Editing an antibody against Flowering-promoting factor 1

An arginine projects from a loop of Flowering-promoting factor 1, a protein of rosid plants, close to a pair of tyrosines. The binder is an antibody Fv whose heavy chain (HC) and light chain (LC) meet around this loop.

Target sequence: MSGVWTFKNGVMRLVENPQGETSSRKKALVHLPSGEVVSSYSMLEEILTGLGWERYYGRDPDLFQFHKRSSIDLISLPGDFSKFNSVHMYDIVIKNPNIFHVRDT

Starting binder: VH: QVQLQQPGADLVRPGVSVKLSCKASGYFSLLTTFNWVKQRPGQGLEWIGMIFPLTDTKRLSQKFKDKATLTVDKSSSTAYMQLSSPTSEDSAVYYCARDDPSTGGLAYWGQGTLVTVSA VL: DIVLTQSPASLTVSLGQRATISCRASKSLYRPYVNFLEWYQQKPGQPPKLLIYRASYLQSGIPARFSGSGSRTDFTLTINPVEADDVATYYCQQSSGYSETFGGGTKLEIK

Predicted complex (target, then binder):
Amino acid sequence: MSGVWTFKNGVMRLVENPQGETSSRKKALVHLPSGEVVSSYSMLEEILTGLGWERYYGRDPDLFQFHKRSSIDLISLPGDFSKFNSVHMYDIVIKNPNIFHVRDT
Amino acid sequence: QVQLQQPGADLVRPGVSVKLSCKASGYFSLLTTFNWVKQRPGQGLEWIGMIFPLTDTKRLSQKFKDKATLTVDKSSSTAYMQLSSPTSEDSAVYYCARDDPSTGGLAYWGQGTLVTVSA
Amino acid sequence: DIVLTQSPASLTVSLGQRATISCRASKSLYRPYVNFLEWYQQKPGQPPKLLIYRASYLQSGIPARFSGSGSRTDFTLTINPVEADDVATYYCQQSSGYSETFGGGTKLEIK
Repeated sequence: MSGVWTFKNGVMRLVENPQGETSSRKKALVHLPSGEVVSSYSMLEEILTGLGWERYYGRDPDLFQFHKRSSIDLISLPGDFSKFNSVHMYDIVIKNPNIFHVRDT
Repeated sequence: QVQLQQPGADLVRPGVSVKLSCKASGYFSLLTTFNWVKQRPGQGLEWIGMIFPLTDTKRLSQKFKDKATLTVDKSSSTAYMQLSSPTSEDSAVYYCARDDPSTGGLAYWGQGTLVTVSA
Repeated sequence: DIVLTQSPASLTVSLGQRATISCRASKSLYRPYVNFLEWYQQKPGQPPKLLIYRASYLQSGIPARFSGSGSRTDFTLTINPVEADDVATYYCQQSSGYSETFGGGTKLEIK
């Protein structure tokens, strides 16, 4: 799971960590096989699909999510790419060993 | 083979809380939710809320946040909805439904429980 | 809450003709690359049955004469050709908002 679970209006929600970064430098998610920075959810979805992830159509309106059929692993991203931050990037790295890297920009 | 089992009917006195059950049998992905839907006689469908058993995450519509309490017993794959302080306006059929994570649609429905709140 | 307005409230068609049902949302239902709108059929005494998911995808086991189209706020369910088994009430549903909602329903009758 990526992001932070919060309790709001009687519902637990997965929320990005909007101000949890301690560095003034922004982070980038790099796809190691191509050497390219992941610059959009369209690009990320293509890469994750190629790795066997499938879009998970859950019932949380704030999320953009992926799962693998034989697993309970769930990648949970904010619906808005502008809120995609280092917390989400590190979760992607952990769940896809040797495929992604997080670097400073 | 996949089924959602609900009792057919429940007769309830005003003010006496009732707990409705929905037992899932057969295989469901661990990534599915239980959803509850109300339908009064001759009326349309109203979404009450959902519970995600894997994370115990709950979401209720604003209309039902003080009326309904959702729980799940993971060991028996049974979801429960408790209606507090029932009135005649709570007389309805209450469906449980589960989504299919690959489609996002409510693909599985119980037959519904007809709740009648006596006058 | 996102309001779904279905039209017409009831519809009478001849067998073999085309039926078209509209659902309009008060807010866009589009979230990363898909529209979170579903269509259901309900016959008296039965639970709803899923027909179409994510606006335009046909549920497994549903005849191809059912189709969905539209995007963002304007959506359409089309039944072509209409058969006798299609007499039912049809509901749209959105799962894009915090509180999910159904449309008011459209009753389909055969003349």

Every structure and binding effect here is computed, and none is measured. Residues are numbered sequentially along each chain, not by an antibody convention. Each step edits the running best, initially the starting binder, and only predicted improvements are carried forward.

1. Problem: HC Thr103, in CDR-H3, grazes target Tyr57. Is the binder predicted to bind better with lysine in its place? Solution: No, about the same. Lysine also only grazes the ring, and the backbone hydrogen bond from HC Gly104 to target Arg59 disappears. This side chain probably contributes little.

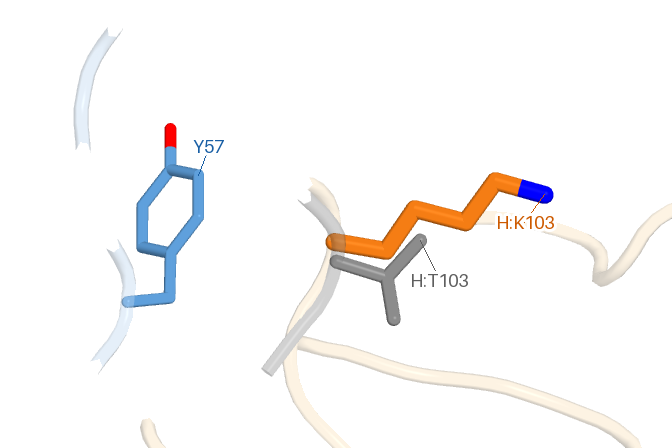
Lysine in place of HC Thr103 beside target Tyr57, with the old side chain gray, the new one orange and target residues blue. The close-ups each come from a single predicted structure, whose polar contacts are dashed; the text follows the consensus of the predictions, so the two can differ.

2. Problem: In CDR-H3, HC Asp99 rests against target Arg59, and HC Gly104 hydrogen-bonds to that arginine through its backbone. Are histidine in place of Asp99 and serine in place of Gly104 a gain-of-affinity pair? Solution: No, they reduce predicted affinity. Both keep those contacts, while histidine hydrogen-bonds to target Tyr56 and serine meets target Tyr57. However, HC Leu31 loses its packing against target Tyr56 and His67. Added bulk may shift the fit, though neither edit can be blamed alone.

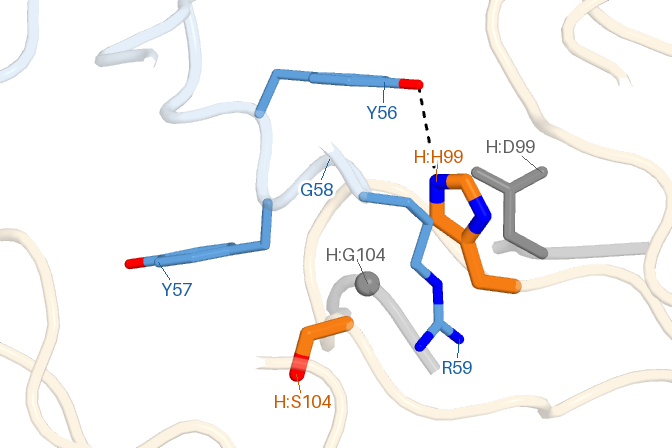
Histidine in place of HC Asp99 and serine in place of HC Gly104, with target Tyr56, Tyr57, Gly58 and Arg59.

3. Problem: LC Gly97, in CDR-L3, lightly brushes target Pro61. Suppose glutamine takes its place. What happens to binding? Solution: It is predicted to weaken. Glutamine adds no firm contact. LC Tyr98 gains a hydrogen bond to the backbone of target Arg59, but HC Arg59 loses its own. The loop may need glycine's flexibility.

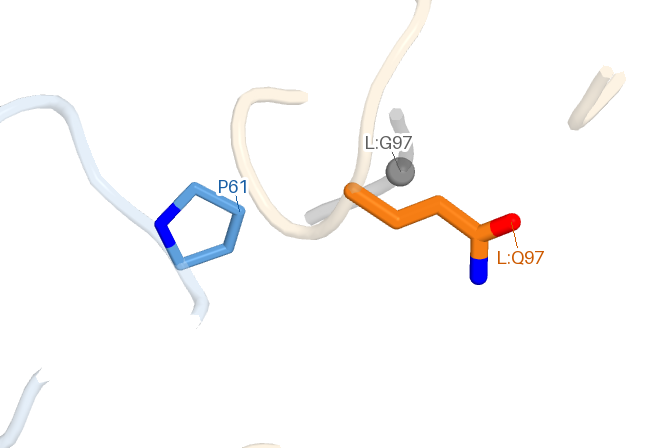
Glutamine in place of LC Gly97 near target Pro61, with the old binder overlaid on the new pose.

4. Problem: LC Pro32, in CDR-L1, lies against target Phe64 and Gly79, and its backbone hydrogen-bonds to target Arg55. Explain what asparagine in its place does to binding. Solution: It enhances predicted binding, and this design becomes the running best. Asparagine keeps the Arg55 and Phe64 contacts and hydrogen-bonds to the Gly79 backbone, while LC Tyr98 engages target Pro61 and Asp62. The likely advantage is an amide that can donate a hydrogen bond, as proline cannot.

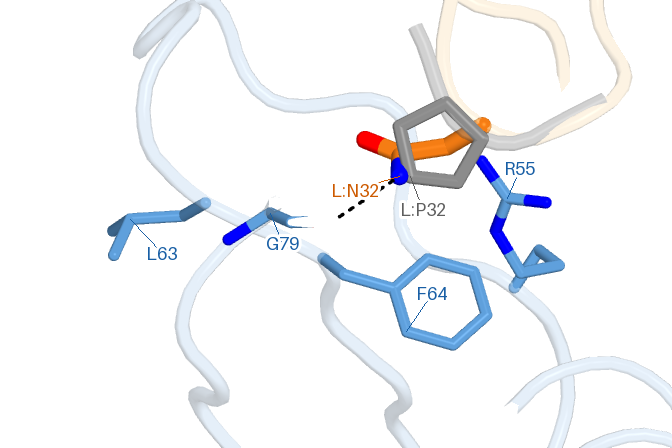
Asparagine in place of LC Pro32, with target Arg55, Leu63, Phe64 and Gly79.

5. Problem: LC Arg54, in CDR-L2, lies against target Tyr57 and hydrogen-bonds to it. With tryptophan in its place, does the variant bind less or more avidly than the running best? Solution: Far less avidly, by prediction. The model cannot place the complex reliably, so new contacts cannot be read. A broad, rigid ring may fit poorly where a flexible, charged chain meets the tyrosine.

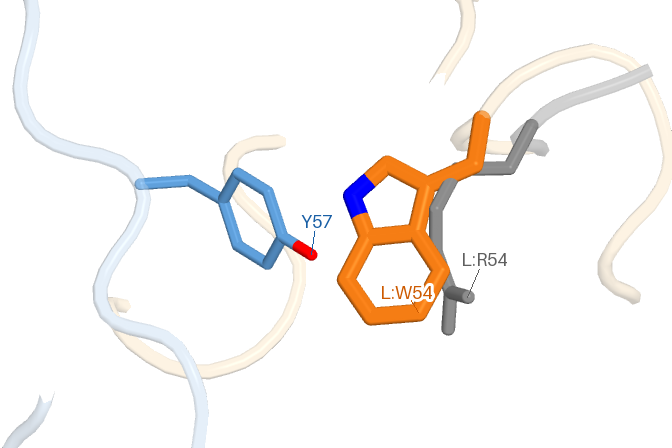
Tryptophan in place of LC Arg54, with target Tyr57.

6. Problem: HC Asn35, in CDR-H1, grazes target Arg59, and LC Arg54 holds target Tyr57. Is predicted binding better with phenylalanine in place of Asn35 and tyrosine in place of Arg54? Solution: No, far worse. Phenylalanine presses on Arg59, HC Leu106 loses contact with it, and the new tyrosine only skims target Arg55 and Tyr57. Together with step 5, this suggests that aromatic rings replace LC Arg54 poorly, although the phenylalanine may share the blame.

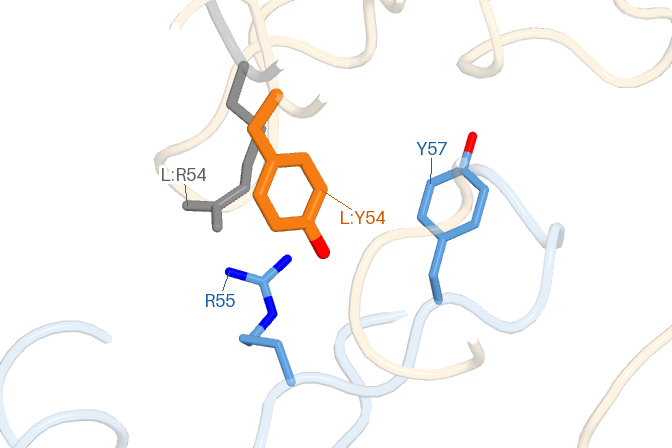
Tyrosine in place of LC Arg54, with target Arg55 and Tyr57.

7. Problem: HC Phe52, in CDR-H2, brushes target Tyr56, and HC Asp99 now forms a salt bridge with target Arg59. Are histidine in place of Phe52 and glycine in place of Asp99 a gain-of-affinity pair? Solution: Yes, predicted affinity improves, and both enter the running best. Histidine grazes target Met12, against which HC Leu31 and Leu54 now settle. Glycine gives up the salt bridge. Extra room beside Arg59 may help, which would fit step 2, but neither edit is tested alone.

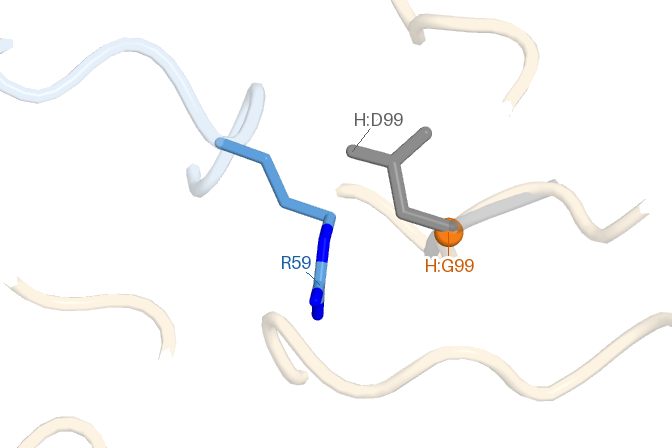
Glycine in place of HC Asp99 near target Arg59, with the old binder overlaid on the new pose.

8. Problem: HC Leu106, in CDR-H3, sits against target Arg59. Suppose isoleucine takes its place. What happens to binding? Solution: Little change is predicted, so leucine stays. Isoleucine makes the same contact, while HC His52 gains a hydrogen bond to target Tyr56 and HC Leu31 leaves target Met12. Either greasy side chain seems to serve.

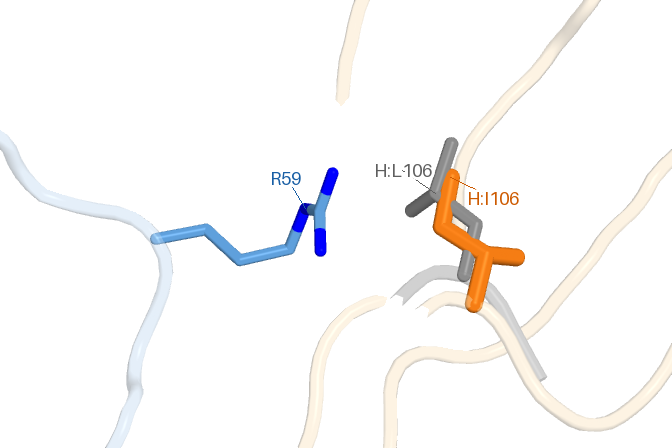
Isoleucine in place of HC Leu106, with target Arg59.

9. Problem: LC Asn32 contacts target Arg55 and Phe64 and hydrogen-bonds to the backbone of target Gly79. Explain what aspartate in its place does to binding. Solution: It impairs predicted binding. The Arg55 and Phe64 contacts survive, but the Gly79 bond goes. Aspartate has nearly the same shape, so the likely cause is its charge and its lack of a side-chain hydrogen to donate.

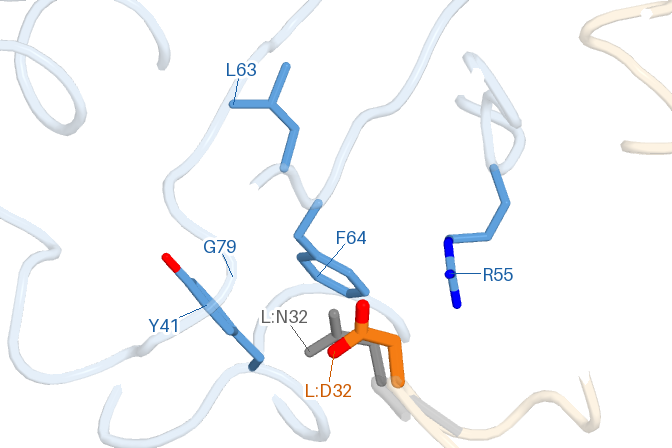
Aspartate in place of LC Asn32, with target Tyr41, Arg55, Leu63, Phe64 and Gly79.

10. Problem: HC Gly105, in CDR-H3, makes only glancing contact with target Arg59. With glutamine in its place, does the variant bind less or more avidly than the running best? Solution: Far less avidly, in the model. The contacts are essentially unchanged and do not explain the drop. The loop may need a shape that glycine allows.

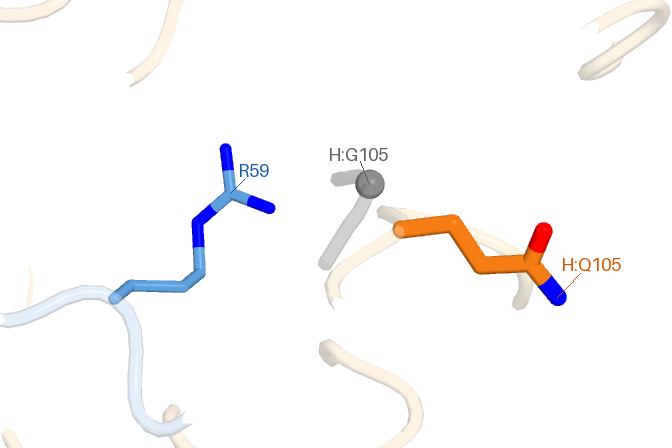
Glutamine in place of HC Gly105, with target Arg59.

11. Problem: LC Glu38, in CDR-L1, forms a salt bridge with target Arg59. Is predicted binding better with serine in its place? Solution: Yes, better, and serine joins the running best. It makes no lasting target contact. HC His52 hydrogen-bonds to target Tyr56 and HC Leu31 meets target Ile72, while the HC contacts with target Met12 and Trp5 fall away. Since LC Glu100 also pairs with Arg59, Glu38 may cost more to bury than its salt bridge repays.

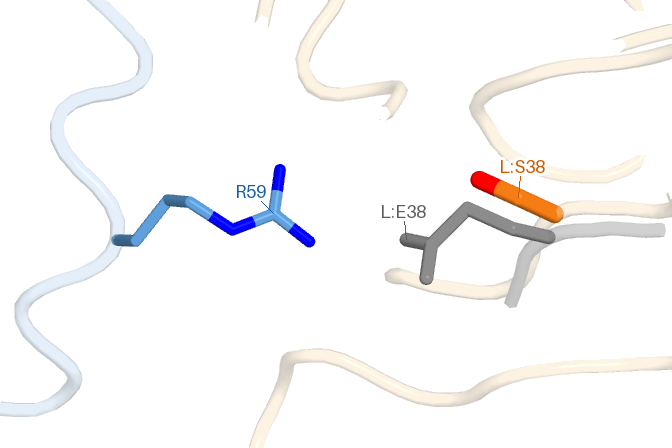
Serine in place of LC Glu38, with target Arg59.

12. Problem: LC Arg31, in CDR-L1, rests on target Pro61 and hydrogen-bonds to its backbone. Is tyrosine in its place a gain-of-affinity edit? Solution: No, it reduces predicted affinity. Tyrosine lies against target Gly79 and lets go of Pro61. Arginine's positive charge may better suit a patch that includes target Asp60 and Asp62.

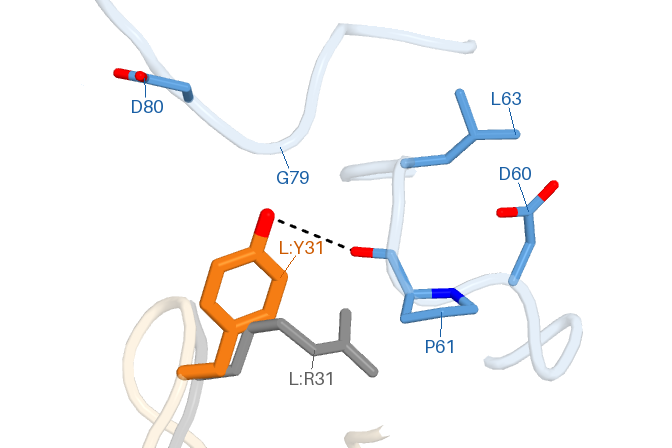
Tyrosine in place of LC Arg31, with target Asp60, Pro61, Leu63, Gly79 and Asp80.

13. Problem: LC Asn32 still touches target Arg55, Phe64 and Gly79. Suppose aspartate takes its place, now with LC Ser38 present. What happens to binding? Solution: It is again predicted to weaken. The Gly79 hydrogen bond is lost, as is the one from LC Arg31 to target Pro61. The repeat supports the need for a neutral donor here.

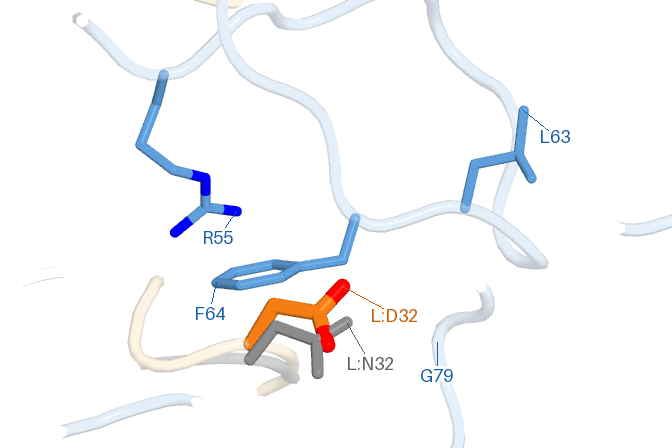
Aspartate in place of LC Asn32 near target Arg55, Leu63, Phe64 and Gly79, with the old binder overlaid on the new pose.

14. Problem: LC Arg31 holds target Pro61, and LC Gln93, in CDR-L3, skims target Arg59. Explain what tyrosine in place of Arg31 and aspartate in place of Gln93 do to binding. Solution: They greatly impair predicted binding. This time tyrosine keeps the Pro61 contacts and also reaches target Gly79, so losing Pro61 may not fully explain step 12. Aspartate forms no salt bridge, and HC Leu31 leaves target Ile72 and Leu74. An unpaired acid may add to the tyrosine's cost, but it is not tested alone.

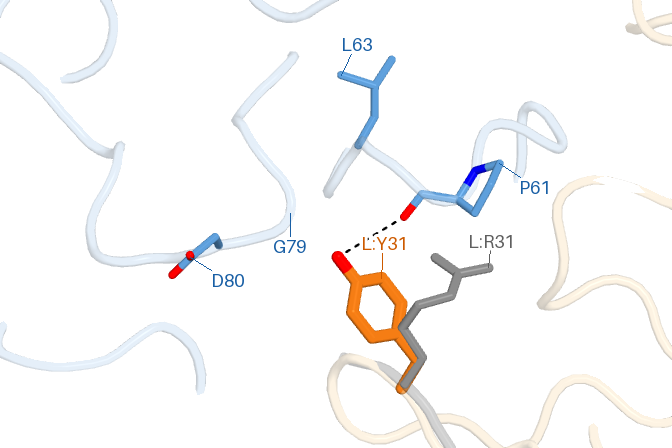
Tyrosine in place of LC Arg31 near target Pro61, Leu63, Gly79 and Asp80, with the old binder overlaid on the new pose.

15. Problem: HC Ser102, in CDR-H3, lightly touches target Glu54, Arg55, Tyr57, His67 and Arg69. With arginine in its place, does the variant bind less or more avidly than the running best? Solution: Less avidly, as modelled. The new arginine lands near Arg69, and the like charges probably repel. HC His52 also loses its bond to target Tyr56, and HC Leu31 leaves target Ile72.

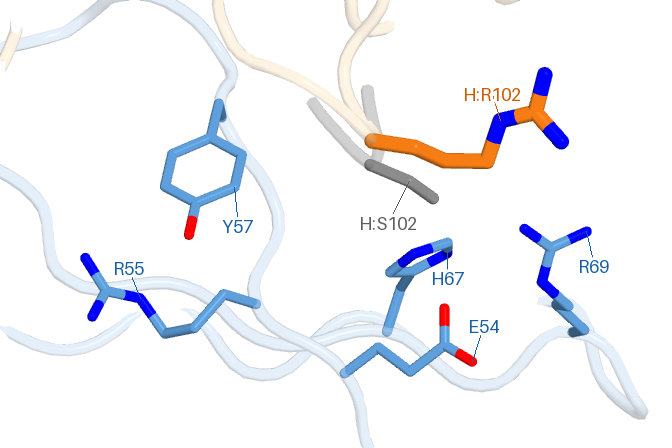
Arginine in place of HC Ser102, with target Glu54, Arg55, Tyr57, His67 and Arg69.

16. Problem: LC Phe36, in CDR-L1, leans on target Tyr57. Is predicted binding better with asparagine in its place? Solution: No, far worse. Asparagine keeps no steady hold on the target, and LC Asn32 shifts its backbone partner from target Gly79 to Leu63. A small polar group probably cannot supply the broad surface that Tyr57 needs.

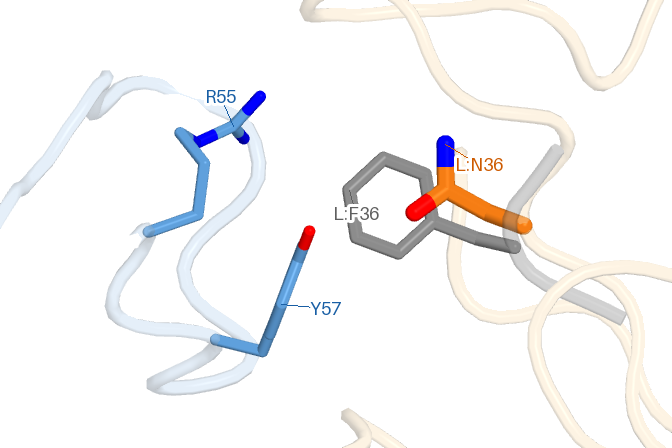
Asparagine in place of LC Phe36, with target Arg55 and Tyr57.

The best design overall comes from step 11 and carries HC His52, HC Gly99, LC Asn32 and LC Ser38. It is predicted to bind far better than the starting binder, with a confidently modelled interface.

Final binder: VH: QVQLQQPGADLVRPGVSVKLSCKASGYFSLLTTFNWVKQRPGQGLEWIGMIHPLTDTKRLSQKFKDKATLTVDKSSSTAYMQLSSPTSEDSAVYYCARGDPSTGGLAYWGQGTLVTVSA VL: DIVLTQSPASLTVSLGQRATISCRASKSLYRNYVNFLSWYQQKPGQPPKLLIYRASYLQSGIPARFSGSGSRTDFTLTINPVEADDVATYYCQQSSGYSETFGGGTKLEIK

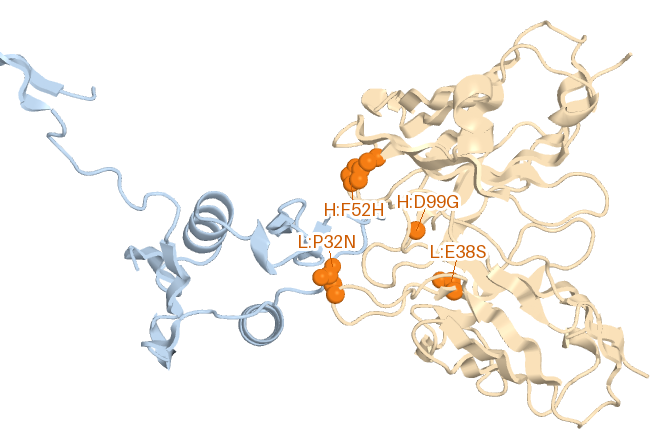
The whole final complex, with the target pale blue, the binder pale orange and side chains that differ from the start as orange spheres.

The predictions favor a binder that grips the target loop from Arg55 to Pro61. Target Tyr57 is best served by the ring of LC Phe36 and the long side chain of LC Arg54, alongside LC Val34 and a backbone bond with HC Pro101. Target Arg59 takes a salt bridge from LC Glu100, a backbone bond from HC Gly104 and packing from leucine or isoleucine at HC 106, with small residues favored at LC 38 and perhaps HC 99.

Around this core, the predictions favor arginine at LC 31 for target Pro61 and a neutral amide at LC 32 for the target Gly79 backbone. LC Tyr33 covers target Tyr41, Ser42 and Phe64, and HC Leu31 covers target Tyr56, Ile72 and Leu74, though neither is varied here. The predictions disfavor aromatic rings at LC 31 or 54, a small polar residue at LC 36, an acid at LC 32, positive charge beside target Arg69, and glutamine in place of HC Gly105 or LC Gly97.